# A nanobody against bacterial acylphosphatase

The surface that this nanobody covered on bacterial acylphosphatase comprised an arginine-rich helix, a tryptophan in the loop before it, a proline-rich loop and the end of the chain.

Target: MKAVRIVVAGLVQGVWYRASTRREAQRLNLSGWVRNLPDGRVEIQAQGPDQALEELIHWCHEGPPGARVTAVTVEPLAPEPQLCGFEVRY

Starting binder: QVQLVESGGGLVQTGDSLRLSCAASGRTFSIEEMGWFRQAPGKERELVAAIYVIDGETYYADFAKGRFTISRDNAKNMLYLRMSSLKPEDTAVYYCAAVLRGGPSLLHGSASYWGQGTQVTVSS

Computed backbone of the complex, before any changes:
């Protein structure tokens, strides 16, 4: 299993990006979390199979209908085996 | 086993304000999203505004931004849509919609439950 940190820039807060990420990650059976950053970006930690992570990253470039994504930055993380489920952090 | 009942529609003049209400009843504890859609004659039903129940985050269609406000009563499963600066183009049947956990998202035009609708008519 792999883990990634994803940071999404653009018009991505106030458009249900976090709720939509949770829904997508749960559909893909990924664990982790998503939160708003103070600078207007969205931060995601996700872990699971390589193919599911790639699907999530692909989705992040589009986001929900109201989002306008300008950048997606992905960096690897060490997996956290105790992490389960996928939730929005506040 | 959720029932949604809209009220507050009617005939108003251009520039007026109107508040729609939706009472949710039944097994409401699983509701994750609530929102308002509208359908004008000959047009597809379109999302107006939505609210994510757990944290109150809102979503608005472009035509609604700055004119319409969605809100929810935390305790009563009441959903509201305050519409201001109404235009003839806002004339439609307005529907309350709800999505249960695990259901389709309002952002994609689908819902677990729909109300019967309330007519809003805005005259010139």
């Amino acid at each position: 299993m792999k883990a990634v940190r994803i940071v999404v820039a653009g018009l991505v807060q106030g458009v249900w990006y976090r709720a939509s990420t949770r829904r997508e990650a749960q559909r893909l059976n990924l664990s982790g979390w998503v939160r708003n950053l103070p600078d207007g970006r969205v931060e995601i930690q996700a872990q699971g199979p390589d193919q599911a992570l790639e699907e999530l990253i692909h989705w992040c470039h589009e986001g929900p209908p109201g989002a306008r994504v300008t950048a997606v930055t992905v960096e690897p993380l060490a997996p956290e085996p105790q992490l389960c489920g996928f939730e929005v952090r506040y | 086993q959720v029932q949604l009942v809209e009220s507050g529609g009617g005939l108003v003049q251009t520039g007026d304000s109107l508040r729609l209400s939706c009472a949710a009843s039944g097994r409401t504890f699983s509701i994750e999203e609530m929102g308002w859609f509208r359908q004008a004659p000959g047009k597809e039903r379109e999302l107006v505004a939505a609210i994510y129940v757990i944290d109150g985050e809102t979503y608005y269609a472009d035509f609604a931004k700055g004119r319409f406000t969605i809100s929810r009563d935390n305790a009563k499963n009441m959903l509201y849509l305050r519409m201001s600066s109404l235009k003839p183009e806002d004339t439609a049947v307005y529907y309350c919609a709800a999505v249960l956990r695990g259901g389709p998202s309002l952002l994609h035009g689908s819902a677990s439950y729909w109300g019967q609708g309330t007519q809003v008519t805005v005259s010139s």

Numbering is sequential along each chain, without an antibody numbering scheme. All structures and binding changes were computed, not measured. Each mutant was built on the incumbent, the best design up to that point, and compared with it.

## 1. Tyr52→Leu + Gly102→Arg + Ser105→Thr

The binder's Tyr52 lay against target Trp16 and Ala19 and hydrogen-bonded to Arg22. Ser105 rested on target Arg23, while Gly102 had no lasting contact. The mutant was predicted to bind more tightly and became the incumbent.

Leu52 and Thr105 kept the packing, Arg102 found no stable partner, and binder Glu57 gained hydrogen bonds to the backbone of target Val15 and Trp16. Tyrosine's hydrogen bond thus seemed dispensable.

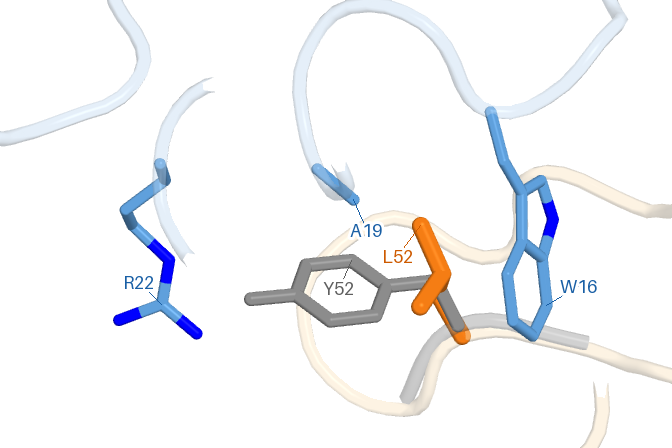
Tyr52→Leu beside target Trp16, Ala19 and Arg22, with the old side chain gray, the new one orange and target residues blue. Each close-up shows one of several predicted models, with close polar atoms joined by dashes; only those that persist from model to model count as bonds in the text.

## 2. Leu52→Gln + Pro104→Arg

Leu52 covered target Trp16 and Ala19, and Pro104's backbone hydrogen-bonded to Arg23. Following these substitutions, predicted binding was much weaker.

No reliable complex emerged. Glutamine may have been too polar for that patch, or arginine unwelcome beside the positively charged helix.

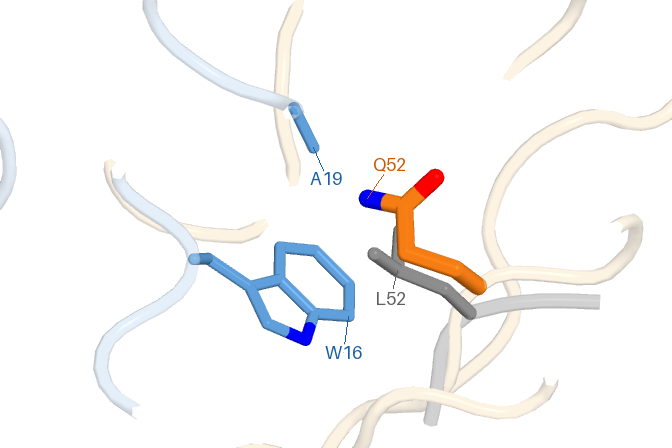
Leu52→Gln with target Trp16 and Ala19.

## 3. Leu52→Asp + Glu57→Asp + Arg101→Ala

Leu52 packed against target Trp16, Glu57 bonded to that loop's backbone and paired with Arg18, and Arg101 sat near the like-charged Arg22. Computed affinity fell steeply.

The binding geometry was unresolved. Any relief of repulsion was perhaps outweighed by a charge on nonpolar surface and a shorter reach at 57.

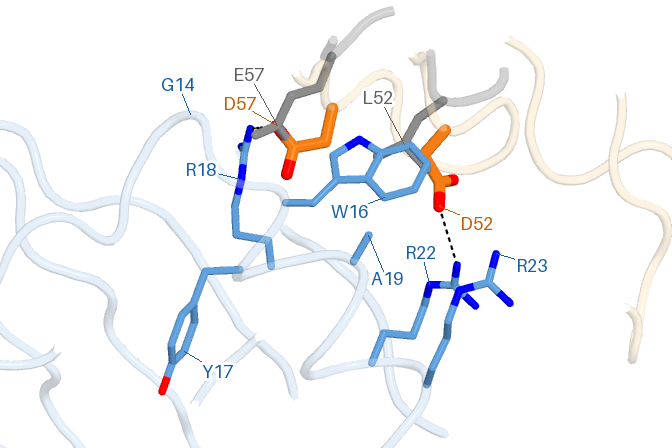
Glu57→Asp and Leu52→Asp near target Gly14, Trp16, Arg18 and Ala19.

## 4. His108→Tyr

His108, in CDR3, only grazed target Pro65. The mutant was expected to be far better able to bind, and became the incumbent.

Tyr108 packed against target Arg23 and Pro65, although Glu57 lost its bond to Val15. The larger ring probably filled space between helix and loop, where proline and arginine both offer good surfaces for an aromatic group.

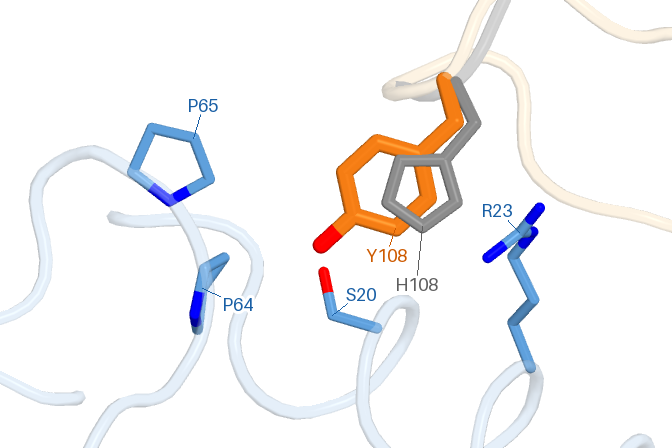
His108→Tyr overlaid near target Ser20, Arg23, Pro64 and Pro65.

## 5. Phe29→Ser + Glu32→Gln

In CDR1, Phe29 had no persistent contact, while Glu32 formed a salt bridge with target Arg22. The pair was predicted to bind far more tightly and was carried forward.

Ser29 remained unengaged and Gln32 merely brushed Arg22, but binder Glu33 gained a hydrogen bond to target Trp16, and Arg101 a salt bridge with target Glu87. Removing one acid may have let its neighbour settle better, though neither substitution was tested alone.

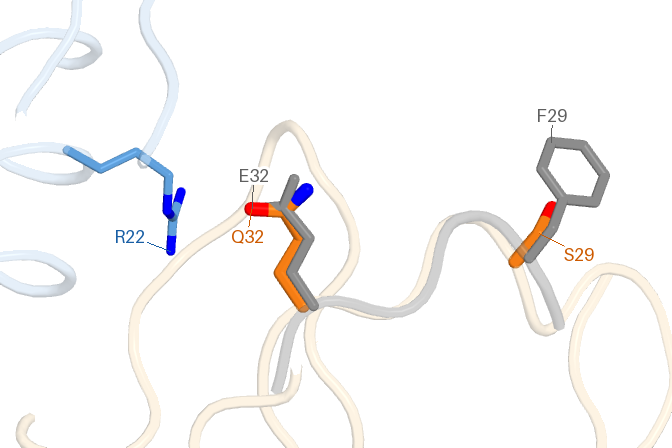
Glu32→Gln and Phe29→Ser with target Arg22.

## 6. Arg102→Gly + Thr105→Ser

Arg102 now skimmed target Arg22 and Gln26, while Thr105 hydrogen-bonded to Trp16 and leaned on Arg23. Following the two reversions, modelled binding was much worse.

The binder shifted, Ser105 lacked the Trp16 bond, and Glu33 lost its own while switching from Arg22 to Arg23. Smaller, more flexible residues may have braced CDR3 less well.

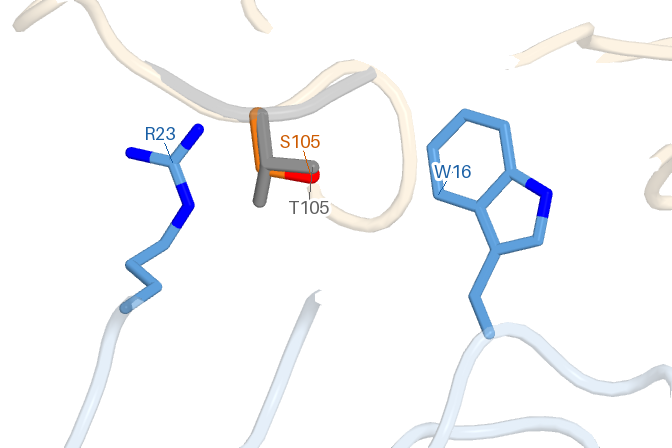
Thr105→Ser overlaid beside target Trp16 and Arg23.

## 7. Gln32→Glu + Ile54→Val + Asp55→Leu

Gln32 lightly touched target Arg22, Ile54 lay along Val88, Arg89 and Tyr90, and Asp55 paired with Arg18. Predicted affinity dropped sharply.

Glu32 regained Arg22, but Glu33 lost its bonds to Arg22 and Trp16. Val54 scarcely reached Tyr90, and Leu55 packed against Arg18 and Tyr90 without a charge. The new contacts apparently could not replace the old.

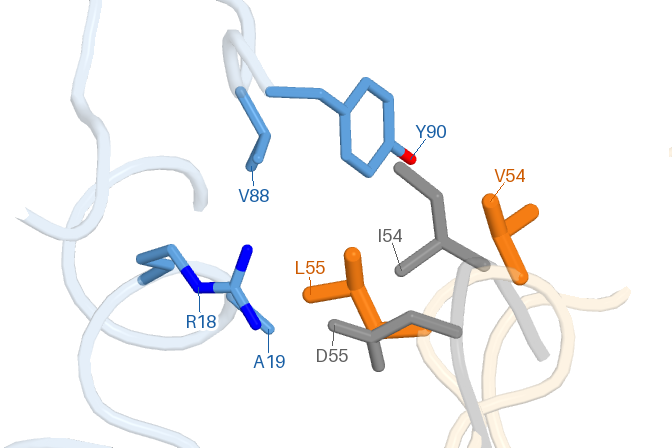
Ile54→Val and Asp55→Leu overlaid near target Arg18, Val88 and Tyr90.

## 8. Glu33→Leu + Ile51→Val

Glu33 packed against and hydrogen-bonded to target Trp16 and paired with Arg22, whereas Ile51 hardly met Trp16. The mutant was expected to be much less able to bind.

It could not be placed with confidence. Leucine, incapable of either polar interaction, was the likelier cause.

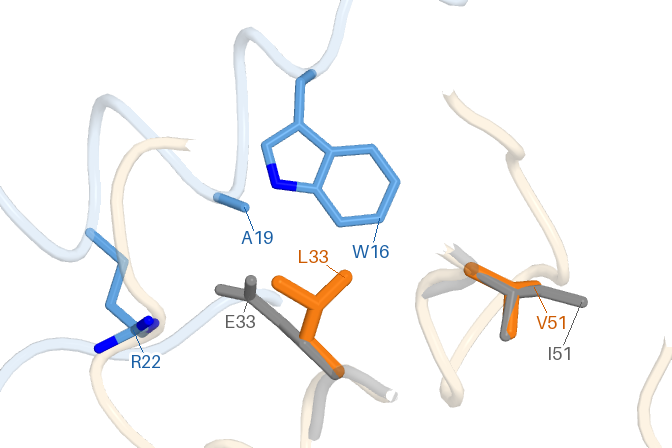
Glu33→Leu and Ile51→Val overlaid near target Trp16, Ala19 and Arg22.

## 9. Glu33→Lys

This substitution reversed the charge of the residue linking target Trp16 and Arg22. The prediction was for far looser binding.

No dependable arrangement was found. Lysine cannot accept the indole's hydrogen bond and would repel arginine, suggesting a need for an acid here.

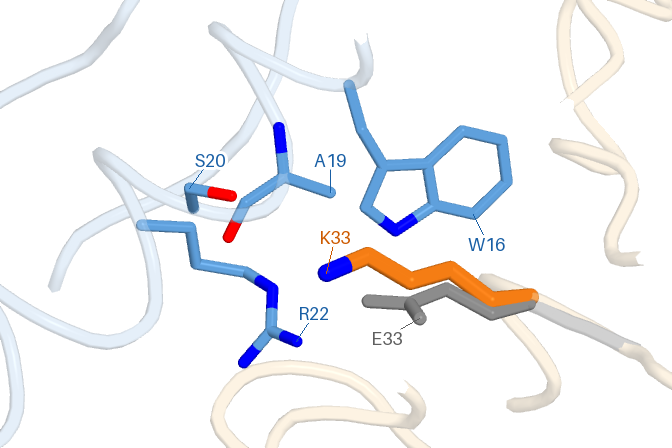
Glu33→Lys overlaid near target Trp16, Ala19, Ser20 and Arg22.

## 10. Glu57→Asp

Glu57 packed against target Gly14 and Trp16, hydrogen-bonded to both backbones and paired with Arg18. With aspartate there, computed binding was much poorer.

Of those contacts only the salt bridge survived, and Glu33 lost its Trp16 bond. Charge alone seemed insufficient: one methylene shorter, the side chain probably could not reach the loop.

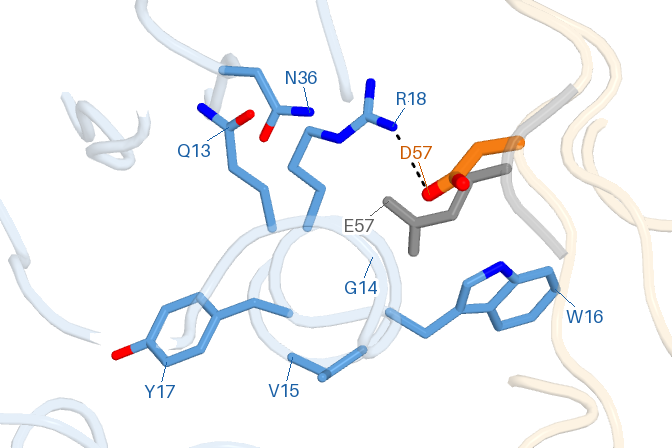
Glu57→Asp beside target Gly14, Val15, Trp16 and Arg18.

## 11. Leu52→Ile + Tyr108→Gly

Leu52 rested on target Trp16, while Tyr108 by now only skirted Ser20, Trp59, Pro64 and Pro65. Modelled affinity declined greatly.

Ile52 contacted Trp16 and Tyr90, and Gly108 grazed Arg23. Glu57 gained backbone bonds, but Glu33 lost both polar links and Ile54 left Val88. Altered branching or the missing ring may have unsettled the fit.

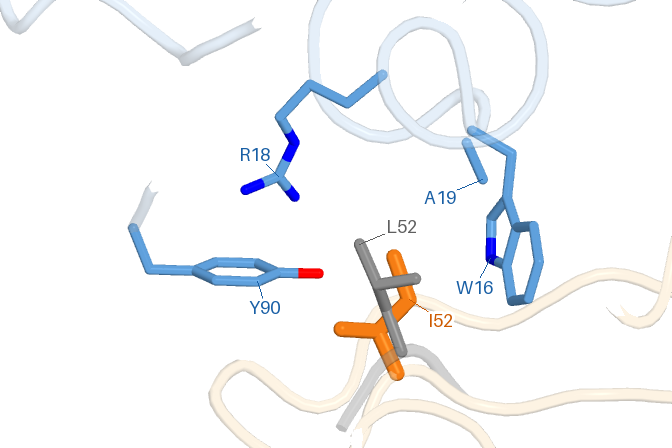
Leu52→Ile among target Trp16, Arg18, Ala19 and Tyr90.

## 12. Glu33→Asp + Asp55→Thr + Pro104→Ser

Glu33 held target Trp16 and Arg22, Asp55 paired with Arg18, and Pro104's backbone now bonded to Arg22. The mutant was expected to bind far less well.

Its position was uncertain. A shortened acid, a lost charge and a loosened loop could each have contributed.

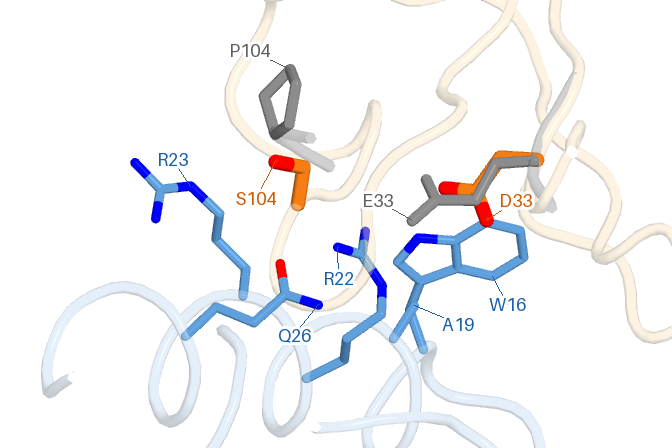
Glu33→Asp and Pro104→Ser overlaid near target Trp16, Arg22 and Arg23.

## 13. Leu52→Phe + Glu57→Tyr + Tyr59→Leu

All three original residues packed against target Trp16, and Glu57 also engaged Gly14 and Arg18. Binding was predicted to be much looser.

The nanobody docked differently, with Tyr57 against Arg22, Phe52 just touching it and Leu59 still on Trp16. Losing the carboxylate plausibly released CDR2 from the target loop.

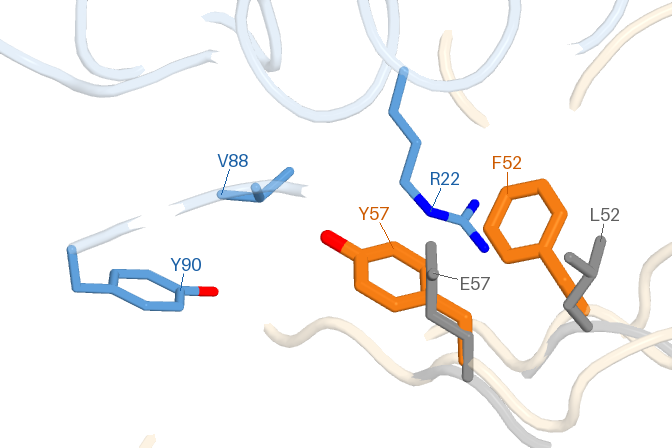
Glu57→Tyr and Leu52→Phe overlaid near target Arg22, Val88 and Tyr90.

## 14. Arg102→Tyr + Gly103→Leu

Arg102 made glancing contact with target Arg22 and Gln26, and Gly103's backbone hydrogen-bonded to Arg22. After both changes, computed binding was far worse.

No convincing complex formed. A side chain at 103 may have disturbed a close approach that glycine allowed.

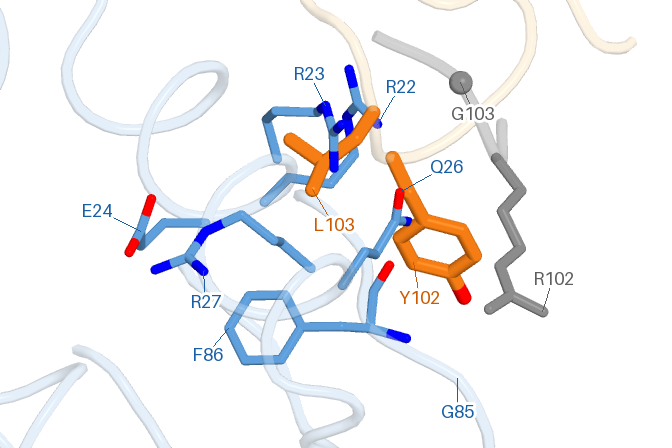
Arg102→Tyr and Gly103→Leu overlaid near target Arg22, Arg23 and Gln26.

## 15. Glu33→Phe + Glu57→Ile + Gly103→Trp

Both glutamates bonded to target Trp16, Glu57 paired with Arg18, and Glu33 and Gly103 held Arg22. Predicted affinity plunged.

The model settled on no binding mode, presumably because hydrophobic bulk could not satisfy these polar partners.

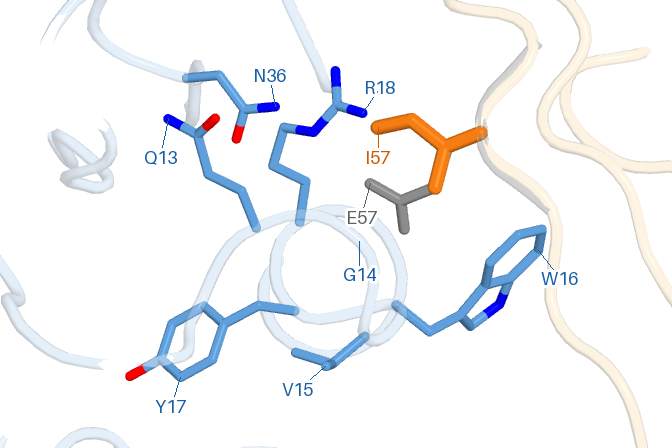
Glu57→Ile overlaid near target Gly14, Trp16 and Arg18.

## 16. Gly103→Leu + Leu107→Ile

Gly103 bonded through its backbone to target Arg22, and Leu107 lay against Trp16. The mutant was expected to be a much weaker binder.

Leu103 bonded to and packed against Gln26 instead, Ile107 kept Trp16, and Tyr108 pressed on Pro65, but Glu33 lost its Trp16 bond. Leucine could evidently be accommodated, though perhaps only by displacing CDR3.

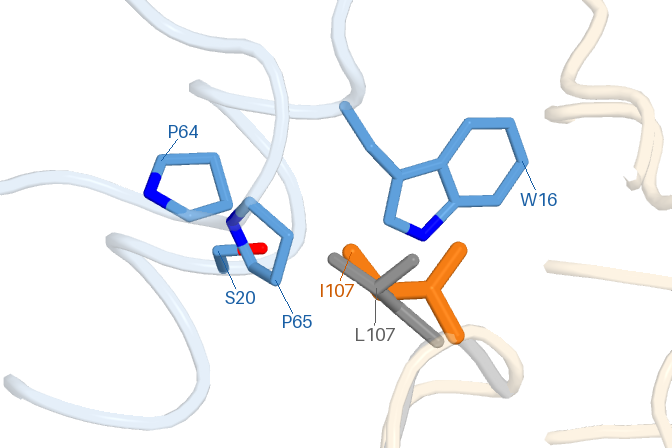
Leu107→Ile beside target Trp16, Ser20, Pro64 and Pro65.

## 17. Leu52→Trp + Tyr59→Val + Tyr108→Met

Leu52 and Tyr59 flanked target Trp16, and Tyr108 lightly met the region around Pro65. The prediction was for far looser binding.

The complex was ill defined. Crowding at 52 or the loss of two aromatic rings might explain it.

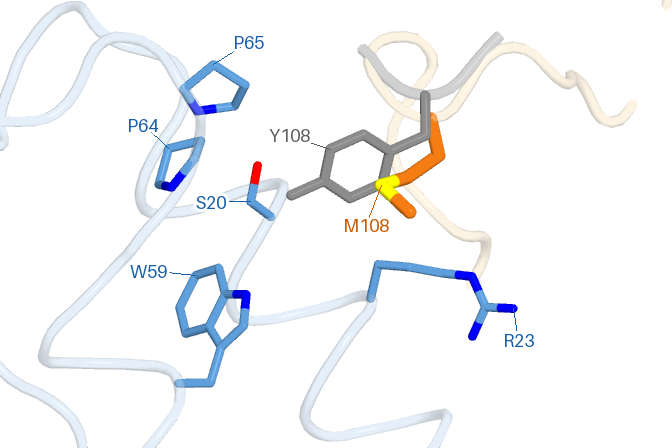
Tyr108→Met overlaid near target Arg23, Trp59, Pro64 and Pro65.

## 18. Glu57→Trp + Arg101→Leu + Leu107→Met

Glu57 gripped the target's Gly14–Trp16 loop and Arg18, Arg101 bonded to Gln26 and Glu87, and Leu107 touched Trp16. Following these substitutions, modelled binding was much worse.

No trustworthy placement resulted, possibly because two salt bridges were removed together.

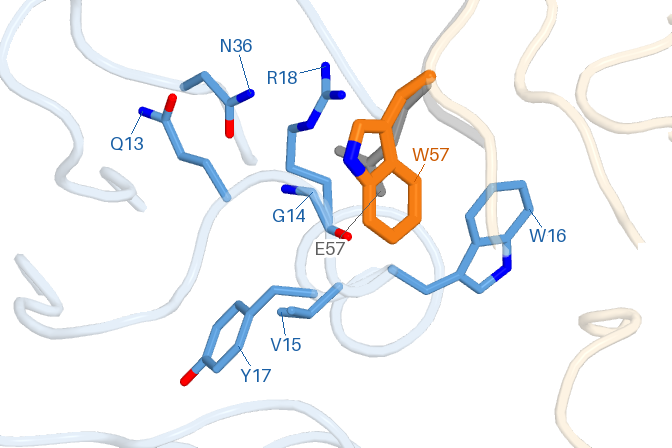
Glu57→Trp overlaid near target Gly14, Trp16 and Arg18.

## The resulting design

Mutant 5 was the best overall, with a confidently modelled interface and far stronger predicted binding than the start. It carried Phe29→Ser + Glu32→Gln + Tyr52→Leu + Gly102→Arg + Ser105→Thr + His108→Tyr.

Final binder: QVQLVESGGGLVQTGDSLRLSCAASGRTSSIQEMGWFRQAPGKERELVAAILVIDGETYYADFAKGRFTISRDNAKNMLYLRMSSLKPEDTAVYYCAAVLRRGPTLLYGSASYWGQGTQVTVSS

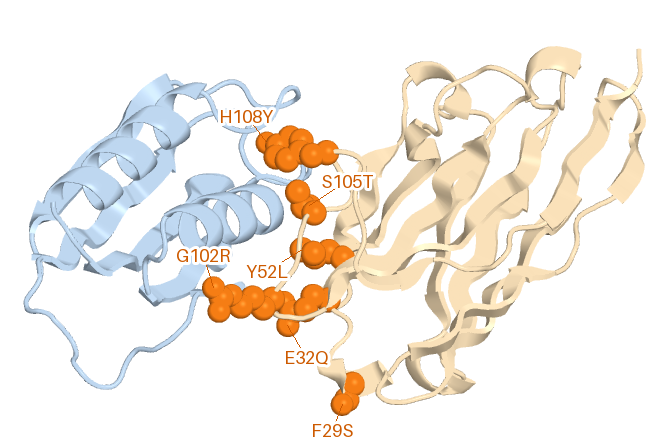
The final complex, with the target pale blue, the binder pale orange and side chains that differ from the start as orange spheres.

## What the target wants

The predictions favored enclosing target Trp16 with binder Ala50, Leu52, Tyr59 and Leu107, while Glu33 and Thr105 hydrogen-bonded to it. Around this core they favored acids facing the target's arginines: Glu33 at Arg22, and Asp55 and Glu57 at Arg18, with Glu57 long enough to reach the loop backbone. At the edges, binder Ile54 covered target Val88 to Tyr90, Arg101 paired with target Glu87, and the backbone of Gly103 and Pro104 held Arg22.

Single substitutions gave the clearest evidence, favoring tyrosine over histidine at 108, despite its light final contacts, and arguing against lysine at 33 or aspartate at 57. Combined changes suggested avoiding polar or bulky replacements for Leu52, large side chains at 103 and hydrophobic substitutes for the three acids. Extra salt bridges were no guarantee, since the predictions favored a design with neutral glutamine at 32.